# Reading a nanobody interface on a Maricaulis DUF3168 protein

A helix rich in charged and polar side chains is an awkward surface to bind: covering those groups strips away their water, and the binder must repay that cost with hydrogen bonds and close packing. The site considered here, on a DUF3168 domain-containing protein from an unclassified Maricaulis, combined such a helix with a neighboring loop and a strand. The binder was a 116-residue nanobody. All structures and outcomes below were computed, so they are plausible predictions that no experiment has checked.

Target sequence: MSLPETHVREAITHMLEVSAEARSLFGSPLRLADAPGQRLAFPYLGWGRVQCRDRAAPDLDLIEVRQDLLVWDREDQIHQLTGQLRQILRRGTLPDLSPWVMMSLLPVFTDSFQTRRPQIRRGLIRFRALIASQEDIPT

Starting nanobody: EVQLQASGGGLVQAGGSLRLSCAASRSLSNFLRMGWYRQAPGKQRELVASISKFGIIDYPDSVKGRFAISRDNAENTVYLQMNSLKPEDTAVYYCNTQSFNGRQFWGQGTQVTVSS

Modelled complex:
Amino acid sequence: MSLPETHVREAITHMLEVSAEARSLFGSPLRLADAPGQRLAFPYLGWGRVQCRDRAAPDLDLIEVRQDLLVWDREDQIHQLTGQLRQILRRGTLPDLSPWVMMSLLPVFTDSFQTRRPQIRRGLIRFRALIASQEDIPT
Amino acid sequence: EVQLQASGGGLVQAGGSLRLSCAASRSLSNFLRMGWYRQAPGKQRELVASISKFGIIDYPDSVKGRFAISRDNAENTVYLQMNSLKPEDTAVYYCNTQSFNGRQFWGQGTQVTVSS
Repeated sequence: MSLPETHVREAITHMLEVSAEARSLFGSPLRLADAPGQRLAFPYLGWGRVQCRDRAAPDLDLIEVRQDLLVWDREDQIHQLTGQLRQILRRGTLPDLSPWVMMSLLPVFTDSFQTRRPQIRRGLIRFRALIASQEDIPT
Repeated sequence: EVQLQASGGGLVQAGGSLRLSCAASRSLSNFLRMGWYRQAPGKQRELVASISKFGIIDYPDSVKGRFAISRDNAENTVYLQMNSLKPEDTAVYYCNTQSFNGRQFWGQGTQVTVSS
């Protein structure tokens, strides 16, 4: 059985993979870094911090997942690029992720900053997802 | 850890066909994307074909129309059908997967040699 935070990454990745705009910006196949220092062409994407919390609701057990999506670019356009990425993901359609139901997936924080390398910029979009198990949803 | 076993390489005359197979030790549903890369002596490794979990397929212009990638989820296997082979296609071919975390896994290469 897969973990709920894995489905958040899958949903975000799906919305990017089906977006022609995202593929124009980040490549096809999508430039998604495994670790810092990986040799990818700019701009590229990566995952940041993830936090999971159980949240109770009437008749439903919810899992709150906060997942950071990172973007790197060597050019001083990181704010615009991060904003474009946010809009792509805000407009995206959530995929079917059985056995989980993603009740919501929303960007809740966006930031950008210089890295320790002076020519590399990093953007961040923090997502909040609310997820329920399909077996917990009344028929 | 993921194990990838590539097979199907060999020697073929120009204009011929080969089919490469890559068997994965885990379900293909666990990966964002699967693909084939190749590396000729003295050259950098280059993408040959990619297929995502979501059905997005990519080919470079050098092979478009001649090569076809497909997958069989029941067999955990990715295929590369190579038609109309040219001597320039001679290389070691590697299968590759990428997880949703961005981590990549590589198989051992299989040699494809196309004689004129």

Residues are numbered sequentially along each chain, without an antibody numbering scheme, and belong to the binder unless labelled as the target's. Each variant was built from and compared with the template, meaning the best design up to that point.

## 1. G102A

G102, in CDR3, only grazed target loop residues L32, A33 and D34. With alanine there, predicted affinity increased greatly, and this variant became the template.

The new methyl group packed against target L32. Elsewhere, S52 gained a hydrogen bond to target E17, and Q104 took over from R103 in packing against target D34. Alanine probably filled a small gap and may also have stiffened CDR3.

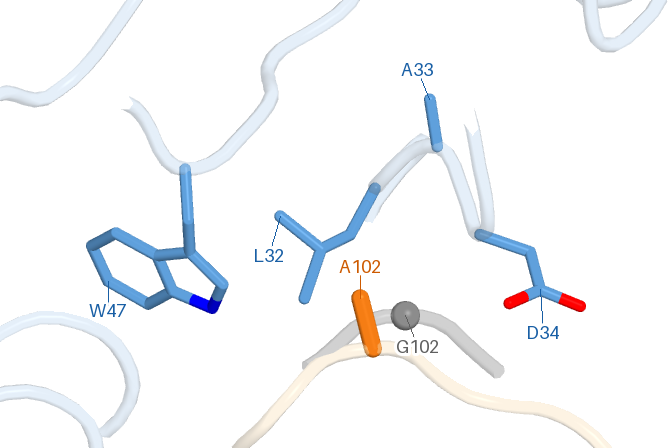
G102A beside target L32, A33, D34 and W47, with the old side chain in gray, the new one in orange and target residues in blue. Throughout, dashed lines are the polar contacts of just the one model drawn; the text follows the consensus of the predictions, so the two can differ.

## 2. A102R

A102 rested against target L32. Arginine in its place was predicted to destabilize the complex severely, and alanine stayed.

No reliable binding pose emerged. A space that suited a methyl group probably could not hold a long, charged side chain.

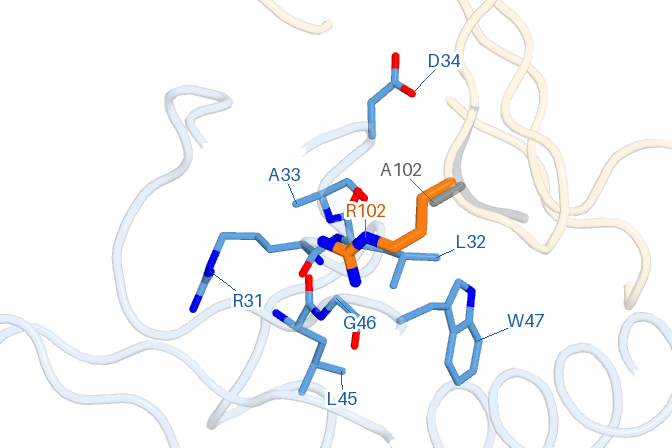
A102R overlaid on the template's pose, near target L32, A33, D34 and W47.

## 3. D58Q

D58, in CDR2, hydrogen-bonded to target S28 and packed against target S28 and P29. The modelled interaction got much weaker with glutamine, so the template was unchanged.

The variant could not be placed with confidence. Glutamine can form hydrogen bonds, but it is longer and neutral, and may have been unable to reproduce the carboxylate's fit.

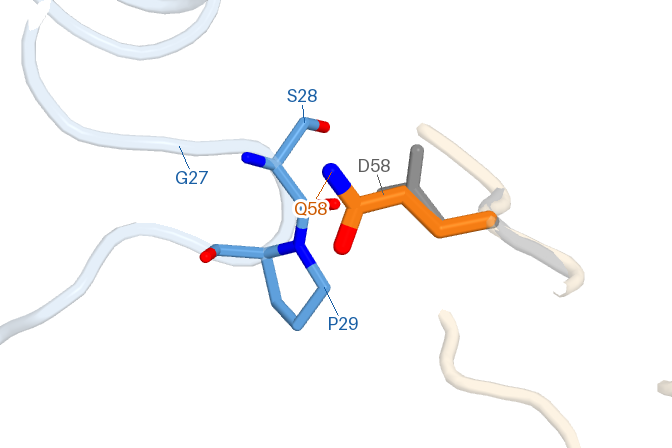
D58Q superimposed on the template's pose, with target G27, S28 and P29.

## 4. L32I/D58H

The binder's L32, in CDR1, lay against target helix residues T13 and E17, while D58 bonded to target S28. Together, the replacements were computed to be highly unfavorable, and neither was kept.

The binding geometry was left uncertain. Losing the aspartate might have been enough, given variant 3, but the effect of isoleucine could not be separated out.

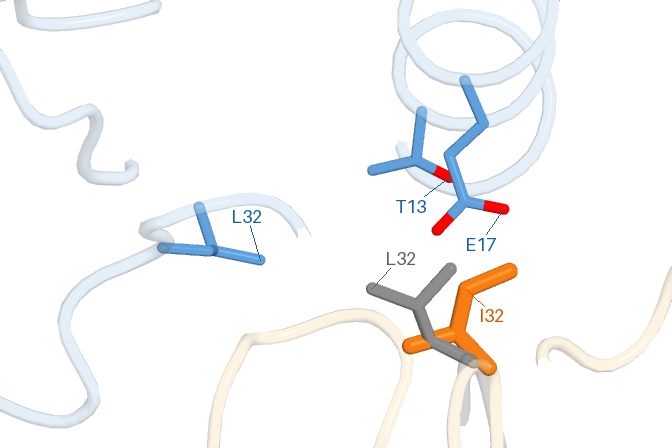
L32I laid onto the template's pose, near target T13, E17 and L32.

## 5. S52L/F100N

S52, in CDR2, hydrogen-bonded to target E17. F100, in CDR3, packed against target E10 and formed a backbone hydrogen bond to target W47. Predicted affinity decreased sharply for the pair, which was discarded.

There was no dependable pose to inspect. Leucine removed a hydroxyl and asparagine removed a broad ring, so either or both could have been responsible.

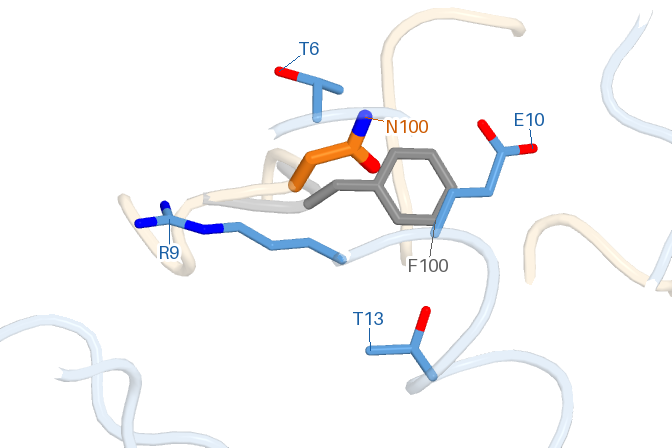
F100N overlaid on the template's pose, with target T6, R9, E10 and T13.

## 6. D58Y

This variant placed tyrosine where D58 met target S28 and P29. It was predicted to destabilize the complex greatly, and aspartate remained.

No convincing pose was found. Like glutamine and histidine, tyrosine is larger than aspartate and lacks its negative charge, suggesting that size, charge or both mattered here.

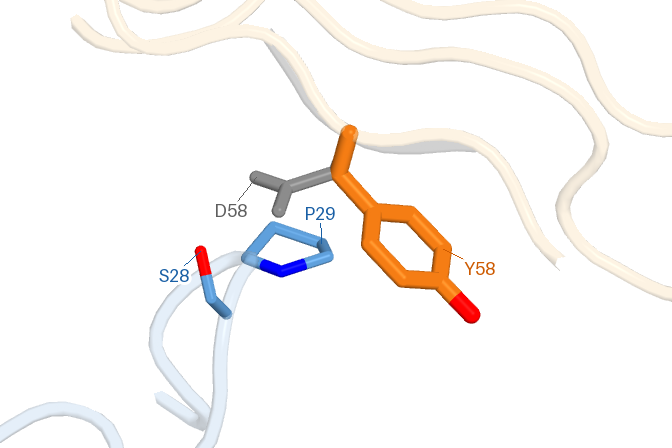
D58Y placed on the template's pose, beside target S28 and P29.

## 7. N101H

N101, in CDR3, packed against target R9 and hydrogen-bonded to it. The modelled interaction got stronger with histidine, which entered the template.

H101 kept a hydrogen bond to target R9, added one to target T6, and packed against target E5, T6 and R9. Its ring apparently covered more of the helix while still offering polar atoms.

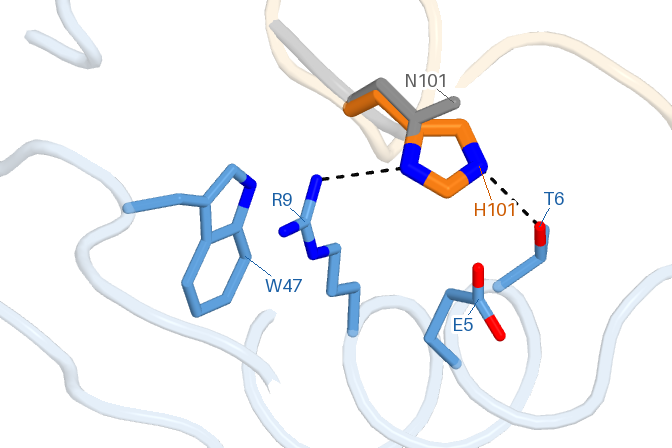
N101H with target E5, T6, R9 and W47.

## 8. F54I

F54, in CDR2, spread across target E10, T13, H14 and E17. Isoleucine was computed to be very unfavorable, and phenylalanine was retained.

The variant had no well-supported pose. Even charged side chains offer nonpolar carbons for packing, and a flat ring probably covered these better than a compact, branched group could.

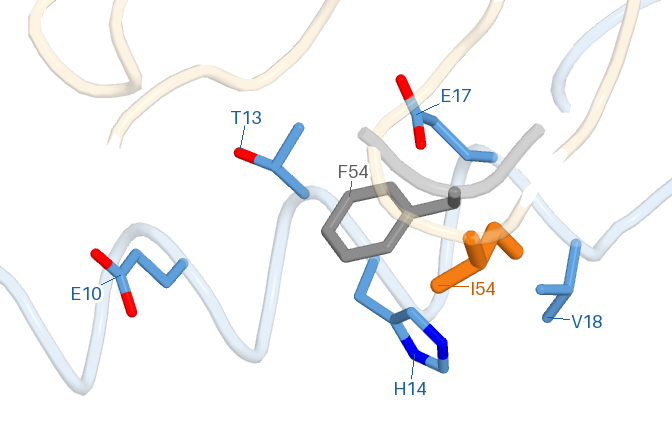
F54I with target E10, T13, H14, E17 and V18.

## 9. L32R/F54Y

The binder's L32 touched target T13, beside the stretch of helix covered by F54. With arginine and tyrosine at these positions, predicted affinity decreased greatly, and the template stood.

No pose could be trusted. Arginine may have been hard to accommodate, or the tyrosine hydroxyl may have lacked room, but the pairing left the cause open.

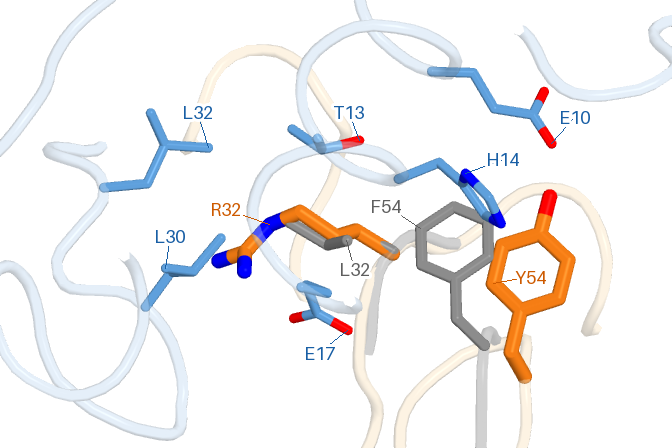
F54Y and L32R overlaid on the template's pose, near target E10, T13, H14, E17, L30 and L32.

## 10. L32V/F54H

The same two helix contacts, L32 and F54, became valine and histidine. The modelled interaction got far weaker, and both replacements were dropped.

Again the pose was unresolved. Both side chains became smaller, plausibly thinning the packing around target T13, though neither could be blamed individually.

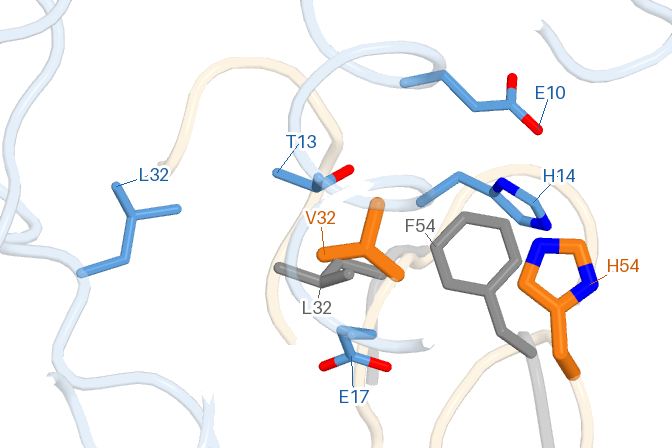
F54H and L32V laid onto the template's pose, with target E10, T13, H14, E17 and L32.

## 11. D58Q

Glutamine again replaced D58 at target S28 and P29, now in a template carrying H101. The change was computed to be strongly unfavorable and was not adopted.

As before, no credible pose resulted. The added contacts in CDR3 evidently did not make the aspartate dispensable.

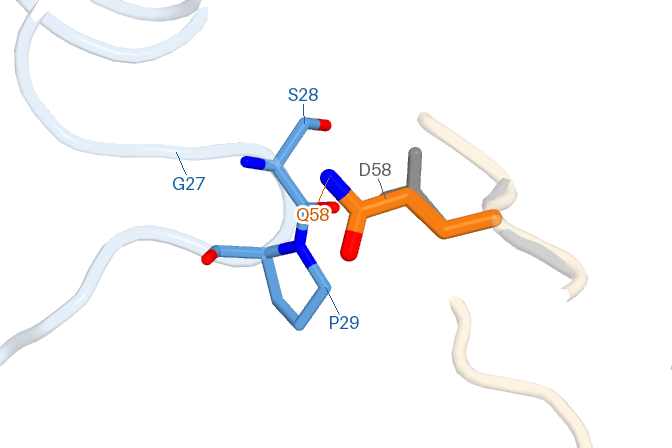
D58Q superimposed on the template's pose, near target G27, S28 and P29.

## 12. H101I

H101 packed against target E5, T6 and R9 and hydrogen-bonded to the latter two. Isoleucine was predicted to destabilize the complex substantially, so histidine stayed.

The complex could not be modelled confidently. Unlike asparagine and histidine, isoleucine has no side-chain atoms for hydrogen bonding, a likely handicap on this polar patch.

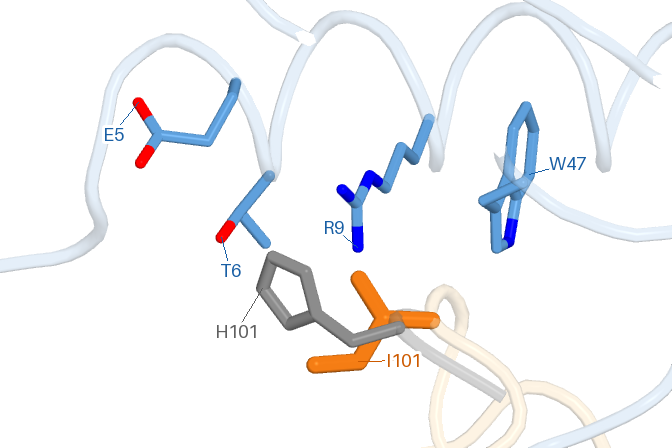
H101I with target E5, T6, R9 and W47.

## 13. L32Y/S99D

The binder's L32 packed against target T13, whereas S99, in CDR3, had no persistent contact with the target. Predicted affinity increased, and both replacements were carried forward.

Y32 packed against target T13, E17 and L30, and hydrogen-bonded to target E17 and the backbone of target L30. R33 gained packing on target P29 and F100 on target T13, while L47 lost contact with target P29. D99 made no steady contact either. Tyrosine bridging helix and loop was the more visible explanation, but an indirect contribution from aspartate could not be excluded.

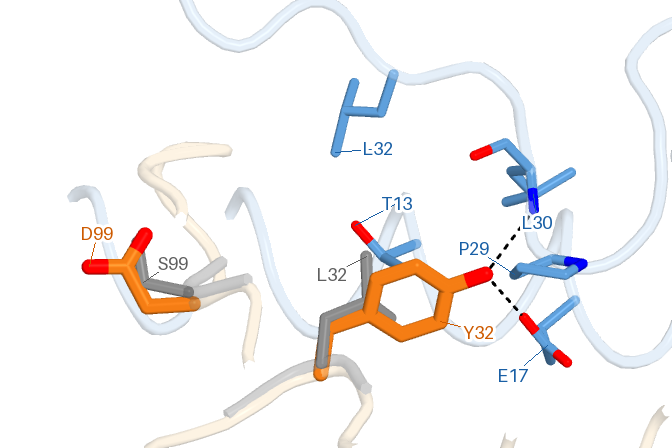
L32Y and S99D with target T13, E17, P29, L30 and L32.

## 14. F54H

Histidine alone now replaced F54, which covered target E10, T13, H14 and E17. The modelled interaction got much weaker, and the template kept phenylalanine.

H54 hydrogen-bonded to target E10 and packed against target E10, H14 and P95, but no longer against target T13 or E17. Y32 lost its packing and hydrogen bond with target L30, and S50 left target P29. New contacts, including a salt bridge from R33 to target E17, did not compensate. The smaller, more polar ring seems to have shifted the interface and loosened its hold on the loop.

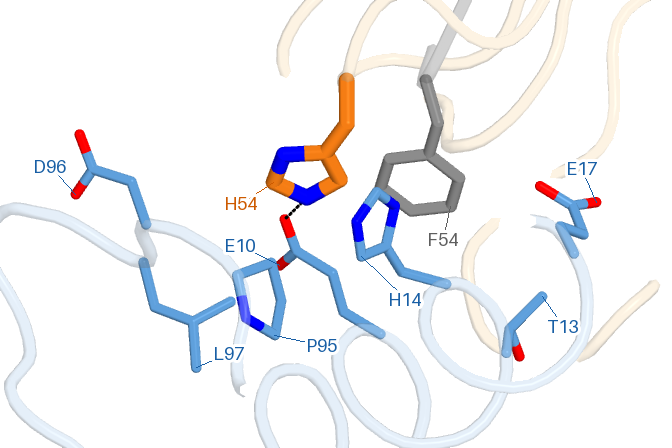
F54H with target E10, T13, H14, E17 and P95.

## 15. Y32L/H101L

Y32 hydrogen-bonded to target E17 and L30, and H101 to target T6 and R9. Leucine at both positions brought a large decrease in predicted affinity, leaving the template in place.

The binder's L32 still packed against target T13 and E17, and L101 against target R9, but the hydrogen bonds at both positions disappeared. R33 gained a salt bridge to target E17 and L47 regained target P29, while I56 lost target E17. Removing the polar groups probably explained the decline, though each replacement's share was unknown.

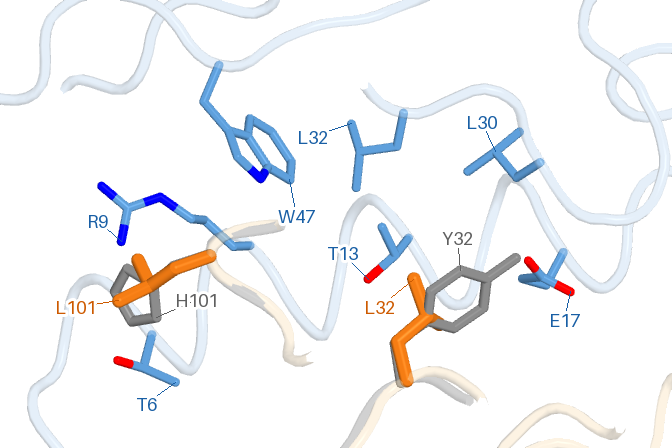
Y32L and H101L with target T6, R9, T13, E17, L30, L32 and W47.

## The resulting design

The best design was variant 13, carrying L32Y/S99D/N101H/G102A. Its interface was modelled with confidence, and its predicted affinity was far higher than that of the starting nanobody.

Final sequence: EVQLQASGGGLVQAGGSLRLSCAASRSLSNFYRMGWYRQAPGKQRELVASISKFGIIDYPDSVKGRFAISRDNAENTVYLQMNSLKPEDTAVYYCNTQDFHARQFWGQGTQVTVSS

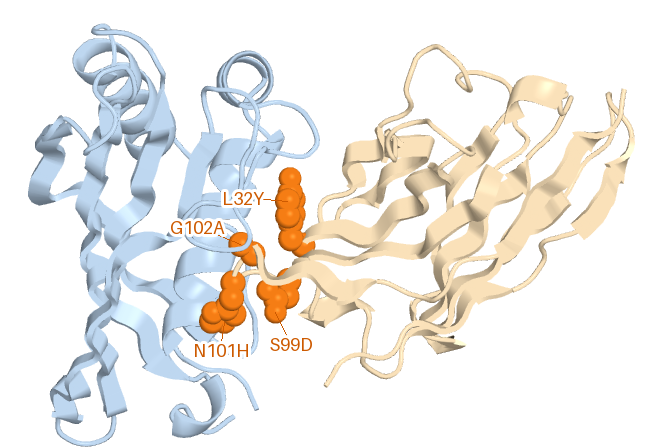
The whole final complex, with the target in pale blue, the binder in pale orange and side chains that differ from the start as orange spheres.

## What this target wants from a binder

Along the target helix, the predictions favored rings with the appropriate polarity: nonpolar phenylalanine at 54 across target E10, T13, H14 and E17, and hydrogen-bonding histidine at 101 against target T6 and R9. They also favored tyrosine at 32, linking target E17 to the backbone of target L30, although it was introduced only alongside D99.

At the target loop, they favored short side chains: alanine at 102 against target L32, and aspartate at 58 beside target S28 and P29. The final model also included a salt bridge from K53 to target E10, a hydrogen bond from Q98 to the backbone of target L32, and F100 against target E10, T13 and W47. None of these three positions was varied alone.

The predictions argued against arginine at 102, larger neutral residues at 58, aliphatic residues at 101, and isoleucine or histidine at 54. Overall, they favored added hydrogen bonds where the surrounding packing was preserved.